# A nanobody against a response regulator receiver protein

Our target is a response regulator receiver protein from Arcanobacterium haemolyticum.

Target sequence: MDTTKKILVYSDNSDVRESVKRAVGRKVGHTSTPIEWVEGATPDGTILKIREAEEACEPFDLLILDAETPKLGGIGLGKMVRDEINEEIPYIVLIARPQDEWLARVARPEAILNYPTDLPQLTTSVESLIG

Starting nanobody, numbered sequentially along the chain: EVQLVESGGGLVQAGGSLGLSCSASGLIFGRGSTGWYRQAPGKQREFVARILLLGQTDYADTVKGRFTISRDNAKNTVYLQMNSLKPEDTAVYYCSSRGGLPGVYWGQGTLVTVSS

A model of the two together, with the target as the first chain:
């Protein structure tokens, strides 16, 4: 059954969110499966959207989390979602510098990608994880 | 149906080595992260090692430098090489993976006993 995949992109930076959506597109890789994009710009607003999806029994299929988001970065948000909301939602962490990879591992993501360098690899990663 | 099966457990003397493997059907290790966890009698299950979608690895502090996780996508198998084993490594070892599916799947475990 072809079910729309719901992906949340979390960053306070609208250019990051738009670049992610542009790189990944409207379908999961080379499949016919459409993507419903949801954007999160703030920690509290993003957490609310994730909790609302859980309450509706329509959890997100993937989170793409910008580690550079102020107040609560993508690493911290990923840990919070795993520990407090739903441990089964996969997520990708975007880091600005390769040396921050060790820190991103703490969130136990499915993948760690350098932004913007690894944007081409983001599309194949999404297809691997949810395609 | 998804099945993960660990193998390679057994009895080994302290200081020795042991290789574990995890095979899967209905799940593709190369499509997501895979981890090894362990649970000693009377204790909580604890993280040991994981390999991410793109091959990055991470280890618990208690095993760094002694254990190595690896993945062979062609064989759809994940390995845990355990060297310099200590009695405190005695536990049931579980593999866990998503493999591009909704949810997280677990194997039944393989017992590793390290004698002093």
């Amino acid at each position: 059954m072809d079910t729309t995949k719901k992906i949340l992109v979390y960053s306070d930076n609208s250019d990051v969110r738009e670049s992610v959506k542009r790189a990944v597109g409207r379908k999961v890789g080379h499949t016919s499966t459409p993507i419903e994009w949801v954007e999160g710009a703030t920690p509290d607003g993003t957490i609310l959207k994730i909790r609302e999806a859980e309450e509706a029994c329509e959890p997100f299929d993937l989170l793409i989390l910008d580690a550079e988001t102020p107040k609560l970065g993508g690493i911290g948000l990923g840990k919070m979602v795993r520990d407090e909301i739903n441990e089964e939602i996969p997520y990708i962490v975007l880091i600005a510098r390769p040396q921050d990879e060790w820190l991103a591992r703490v969130a136990r993501p499915e993948a760690i990608l350098n932004y913007p360098t690894d944007l081409p690899q983001l599309t194949t990663s999404v297809e691997s994880l949810i395609g | 149906e998804v099945q993960l099966v660990e193998s390679g457990g057994g009895l080994v003397q302290a200081g020795g080595s042991l290789g574990l493997s995890c095979s899967a059907s209905g799940l593709i290790f190369g499509r997501g992260s895979t981890g090894w966890y362990r649970q000693a009698p009377g204790k909580q299950r604890e993280f040991v090692a994981r390999i991410l979608l793109l091959g990055q690895t991470d280890y618990a502090d208690t095993v760094k430098g002694r254990f190595t996780i690896s993945r062979d996508n062609a064989k759809n198998t994940v390995y845990l090489q355990m060297n310099s084993l200590k009695p405190e490594d005695t536990a049931v070892y579980y593999c866990s993976s998503r493999g591009g599916l909704p949810g997280v799947y677990w194997g039944q475990g393989t017992l590793v006993t390290v004698s002093s």

Every structure and outcome here comes from computational prediction, and none has been checked by experiment.

## CDR2 and CDR3 against charged residues

We begin with D to T at position 58 of the binder, in CDR2, where the aspartate rests against the target's R105. The likely effect is that binding gets neither stronger nor weaker. Threonine touches R105 too, and the binder's R98 settles against target E110. The negative charge at 58 appears dispensable, so we keep the starting design.

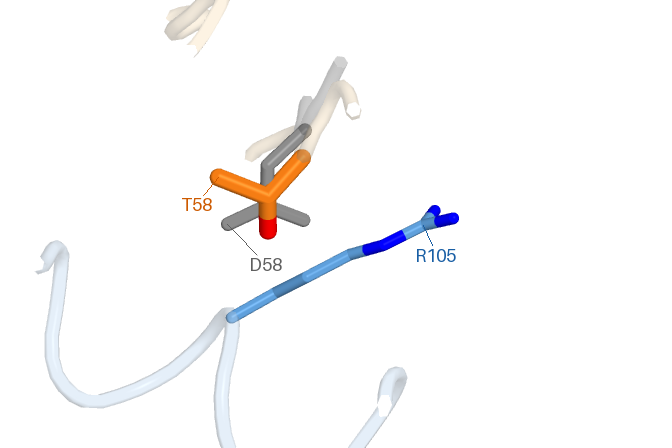
D to T at position 58 beside target R105, with the old side chain gray, the new one orange and target residues blue. The close-ups each come from a single predicted structure, whose polar contacts are dashed; a bond that most other predictions lack is treated as absent in the text.

Round two swaps R to L at position 98, in CDR3. This arginine forms a salt bridge with target E110, hydrogen bonds to the backbone of E88 and leans on P90. Relative to the best design so far, predicted binding deteriorates sharply. The model cannot place the binder with confidence, so we have no new contacts to inspect. Presumably an uncharged, greasy side chain is a poor partner for this acidic patch.

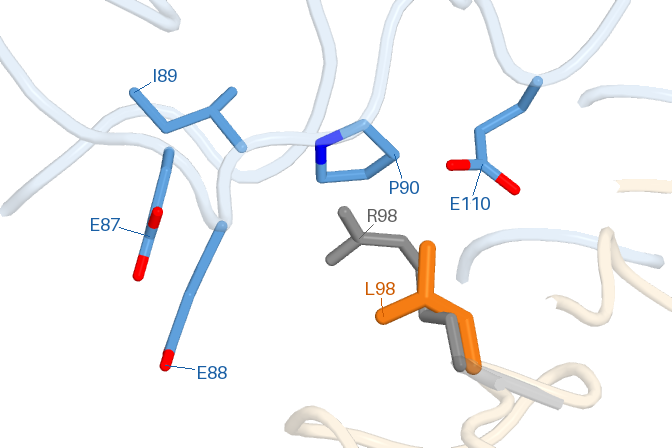
R to L at position 98, with target E87, E88, I89, P90 and E110.

Next is Q to I at position 56, in CDR2. The glutamine touches target E101 and hydrogen bonds to the backbone of I112. Compared with the best design so far, the swap produces looser predicted binding. Isoleucine contacts E101, R105 and I112, but its side chain cannot hydrogen bond, and neighboring binder T57 loses its backbone bond to R105. The added nonpolar contact probably fails to repay those losses.

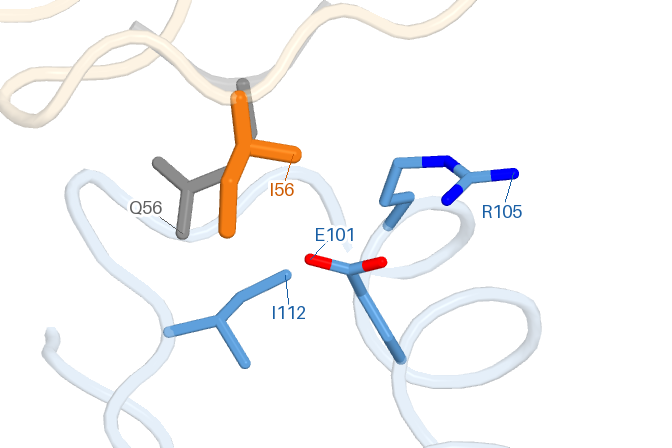
Q to I at position 56, with target E101, R105 and I112.

## Around the target's E110

Round four takes S to Y at position 33, in CDR1. The serine sits against target E110 and hydrogen bonds to it through both backbone and side chain. This mutant should, by prediction, bind far less avidly than the best design so far. No reliable arrangement of the complex emerges. Tyrosine keeps a hydroxyl, but carries it beyond a large ring, which plausibly cannot fit here.

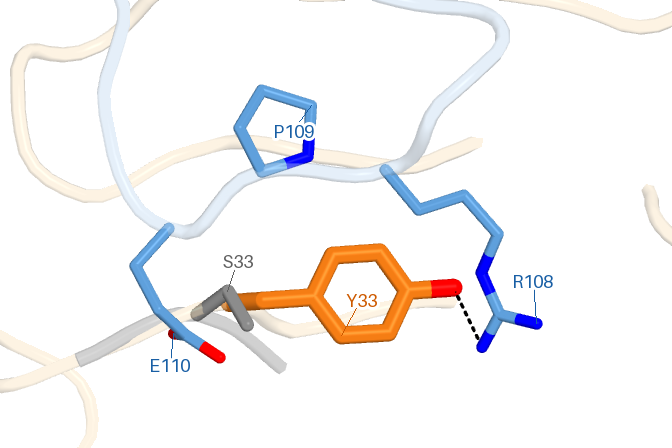
S to Y at position 33, with target R108, P109 and E110.

Now L to F at position 52, in CDR2, where leucine lies against the target's P109 and I112. Predicted binding goes well down against the best design so far. Phenylalanine keeps those partners and reaches R105 and R108 as well. Touching more is evidently not enough, and a bulky hydrophobic ring may suit these charged surroundings poorly.

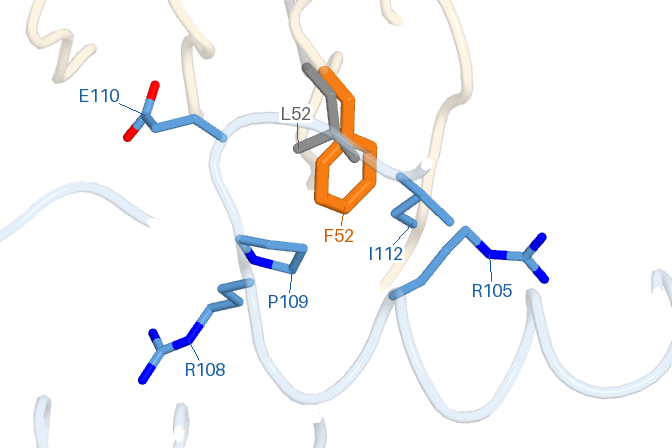
L to F at position 52, with target R105, R108, P109, E110 and I112.

One step along, we have L to I at position 53. The leucine makes a backbone-to-backbone hydrogen bond with target E110, while its side chain nestles among A111 and the helix residues S125, S128 and L129. In the model, this swap seems to hurt binding badly. Isoleucine keeps the backbone bond, but touches only E110 and L129, and binder S33 loses its close packing with E110. The two side chains are isomers, so shape is the likely cause: branching nearer the backbone seems to leave this site poorly filled.

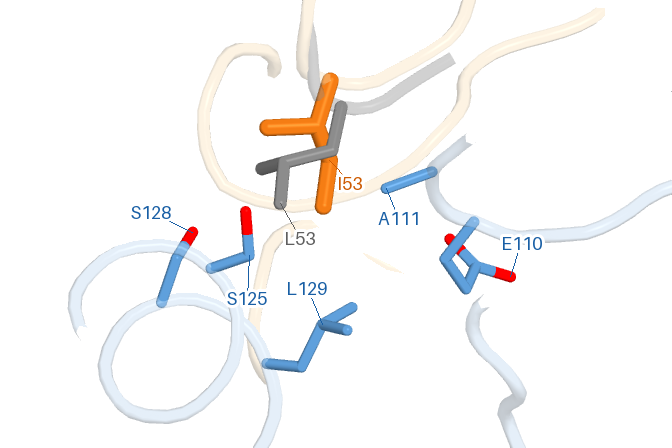
L to I at position 53, with target E110, A111, S125, S128 and L129.

## CDR1 and CDR2 along the target's C-terminal stretch

Round seven is R to N at position 31, in CDR1. The arginine hydrogen bonds to the target backbone at S128 and G131. The likely effect is that binding stays about where it was. Asparagine simply touches S128, while binder L52 loses contact with P109 and binder T57 loses its bond to R105. The arginine's bonds may count for little because water competes for them at the chain's end. With no gain, R31 stays.

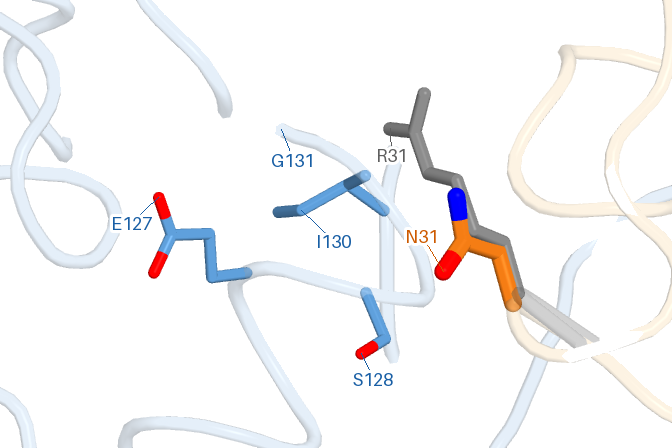
R to N at position 31, with target E127, S128, I130 and G131.

We return to the serine that hydrogen bonds and nestles against target E110, with S to T at position 33. Relative to the best design so far, modelled binding deteriorates. Threonine preserves the hydrogen bonds but loses the snug contact. Together with the tyrosine result, this suggests a space so tight that even an extra methyl group is costly.

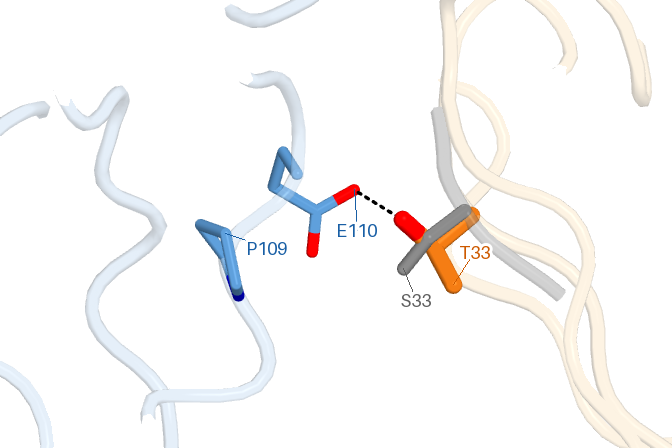
S to T at position 33, with target P109 and E110.

Round nine brings L to F at position 54, in CDR2, where leucine touches L113 on a target strand and Q121 on a helix. This produces looser predicted binding than the best design so far. The ring keeps L113 and adds A111 and S125, but gives up Q121, while binder R31 gains a backbone hydrogen bond to S128. Perhaps the ring sits against polar S125 without offering it a bonding partner.

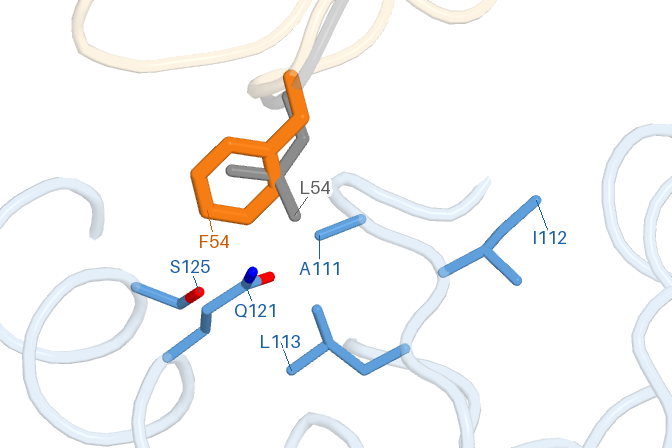
L to F at position 54, with target A111, I112, L113, Q121 and S125.

From that same leucine, against target L113 and Q121, we try L to Y at position 54. This mutant is expected to bind about as well as the best design so far. Tyrosine touches A111, L113, Q121 and S125 and hydrogen bonds to S125, and binder R31 again gains its backbone bond to S128. The hydroxyl is all that separates it from phenylalanine, so that group probably offsets the cost of the ring. We are still carrying the starting design.

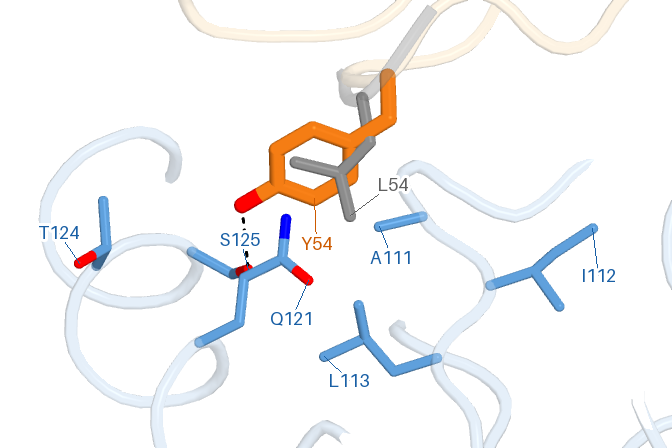
L to Y at position 54, with target A111, I112, L113, Q121, T124 and S125.

## The target loops at E110 and E88

Round eleven swaps L to D at position 52, the leucine lying against target P109 and I112. Predicted binding goes up against the best design so far, and we carry D52 forward. Aspartate touches E110, as does binder R98, while packing is lost between binder S33 and E110, L53 and A111, and L54 and L113. These contacts do not explain the gain, though a small acidic residue might benefit from the target's nearby R105.

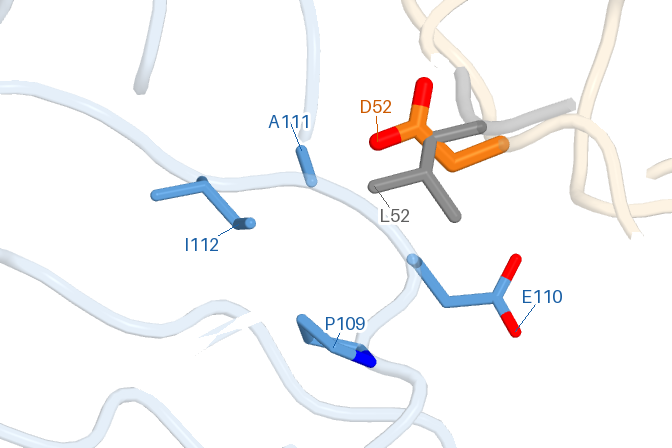
L to D at position 52, with target P109, E110, A111 and I112.

On that design, we make G to L at position 32, in CDR1. The glycine only grazes target E110 and L129. According to the prediction, this seems to hurt binding severely, and the model finds no convincing way to seat the binder. Glycine may be there because it takes so little room, or because it allows a backbone shape that leucine resists.

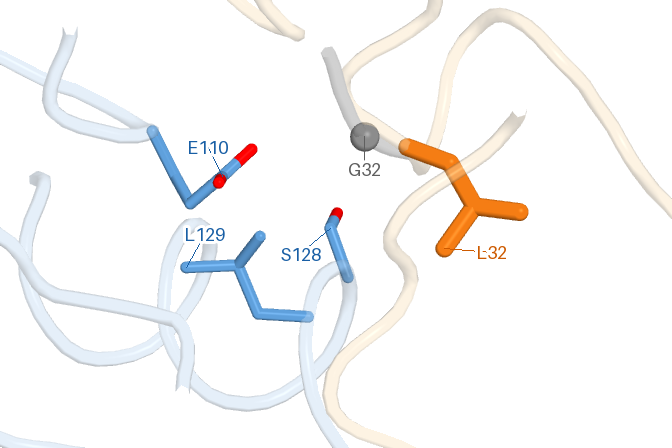
G to L at position 32, with target E110, S128 and L129.

Over in CDR3 comes V to L at position 104, where valine rests against target E88. The likely effect is that binding gets stronger, so L104 joins D52 in the best design so far. Leucine reaches E87, and binder R98 gains a hydrogen bond to the E87 backbone and contact with E88. The longer side chain may help the whole loop settle against this acidic stretch.

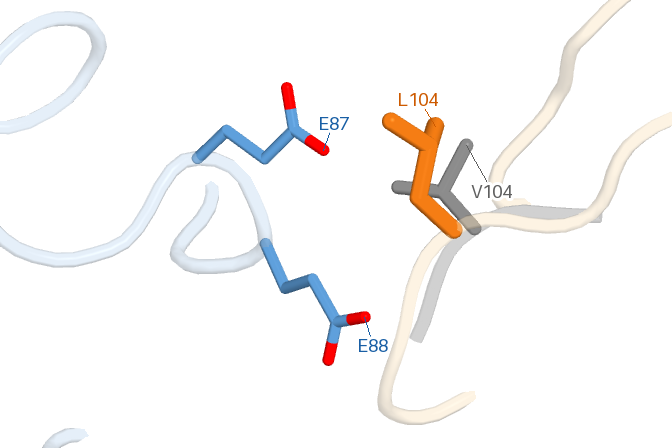
V to L at position 104, with target E87 and E88.

Round fourteen is R to Y at position 50, in CDR2. The arginine lies against target R108 and hydrogen bonds to the backbone of R108 and P109. Relative to the best design so far, computed binding improves, and Y50 is kept. Tyrosine maintains the same contacts, and binder D58 comes against R105. A plausible reason is that we keep the hydrogen bonding while removing a positive charge from beside the target's arginines.

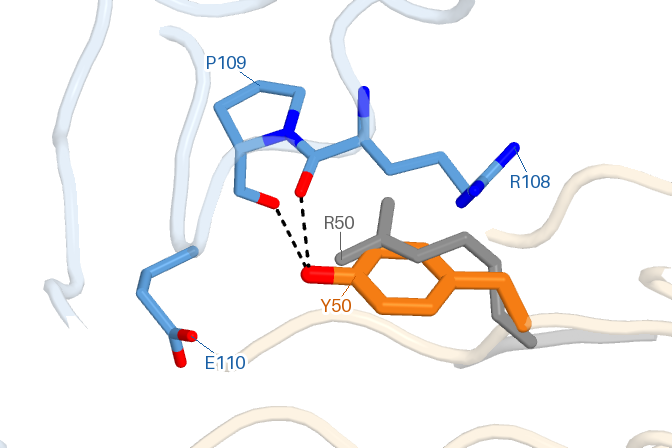
R to Y at position 50, with target R108, P109 and E110.

Now consider D to L at position 52, restoring the original residue. In the current design, the aspartate touches target E110 and forms a salt bridge with R105. The swap produces looser predicted binding, so D52 stays. Leucine contacts P109, E110, A111 and I112. Binder S33, L53 and T57 regain contacts with E110, A111 and R105 respectively, while L54 loses A111. The salt bridge is gone, however, and all three residues tried here fit the idea that a small acid serves better than hydrophobic bulk.

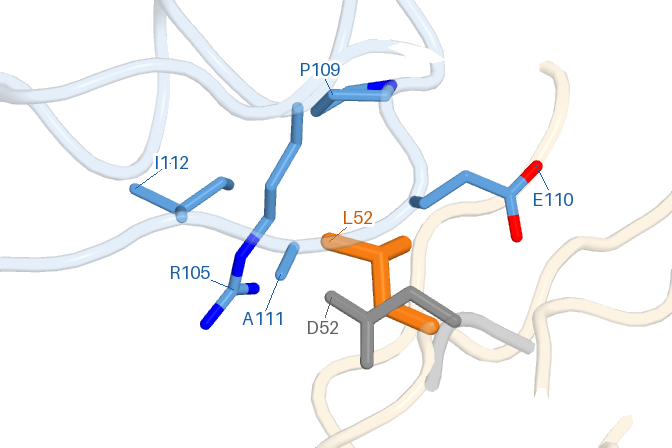
D to L at position 52, with target R105, P109, E110, A111 and I112.

Round sixteen takes R to K at position 98. By now the arginine pairs with target E110, hydrogen bonds to the backbone of E87 and E88, and touches E88 and P90. The mutant should bind, in the model, much as the best design so far does, and we retain R98. Lysine keeps the salt bridge and the E88 contact, and bonds to the backbone of E87 and I89. Set beside the leucine result, this points to a positively charged hydrogen bond donor as the requirement.

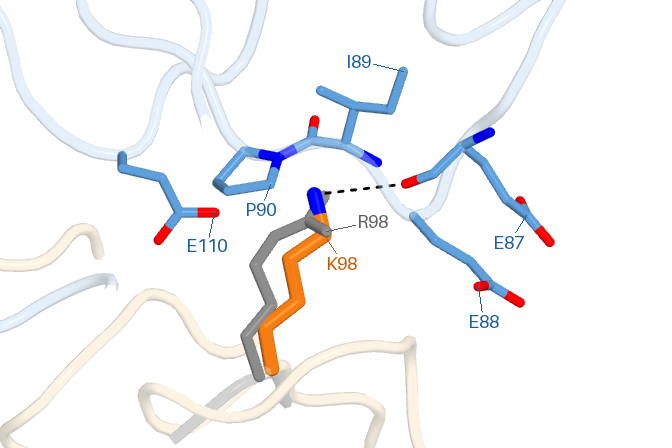
R to K at position 98, with target E87, E88, I89, P90 and E110.

## The whole interface

The overall best design combines L to D at position 52, V to L at position 104 and R to Y at position 50. It is predicted to bind far better than the start, with a confidently modelled interface.

Final sequence: EVQLVESGGGLVQAGGSLGLSCSASGLIFGRGSTGWYRQAPGKQREFVAYIDLLGQTDYADTVKGRFTISRDNAKNTVYLQMNSLKPEDTAVYYCSSRGGLPGLYWGQGTLVTVSS

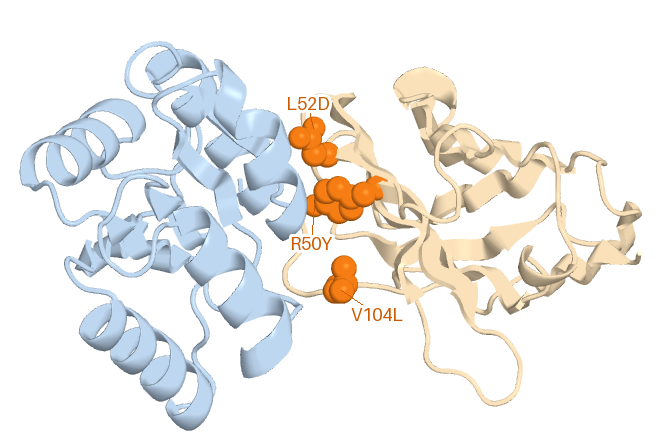
The final complex, with the target pale blue, the binder pale orange and the side chains that differ from the start as orange spheres.

So what does this target want? The predictions favor a binder organized around the target's E110, with a positive side chain at binder position 98, serine at 33 and the backbone of 53 all bonding to it. They favor leucine at 53 against the target's helix, and leucine at 104 beside E87 and E88. Facing the target's R105 and R108, they prefer aspartate at 52 and tyrosine at 50. Position 54 accepts leucine or tyrosine, glutamine fared better than isoleucine at 56, and positions 31 and 58 each tolerated a small polar replacement.

The predictions argue against added bulk at 32 and 33, isoleucine at 53, phenylalanine at 54, and hydrophobic side chains at 52 and 98. On this surface, they reward matching shape and charge more than simply adding contacts.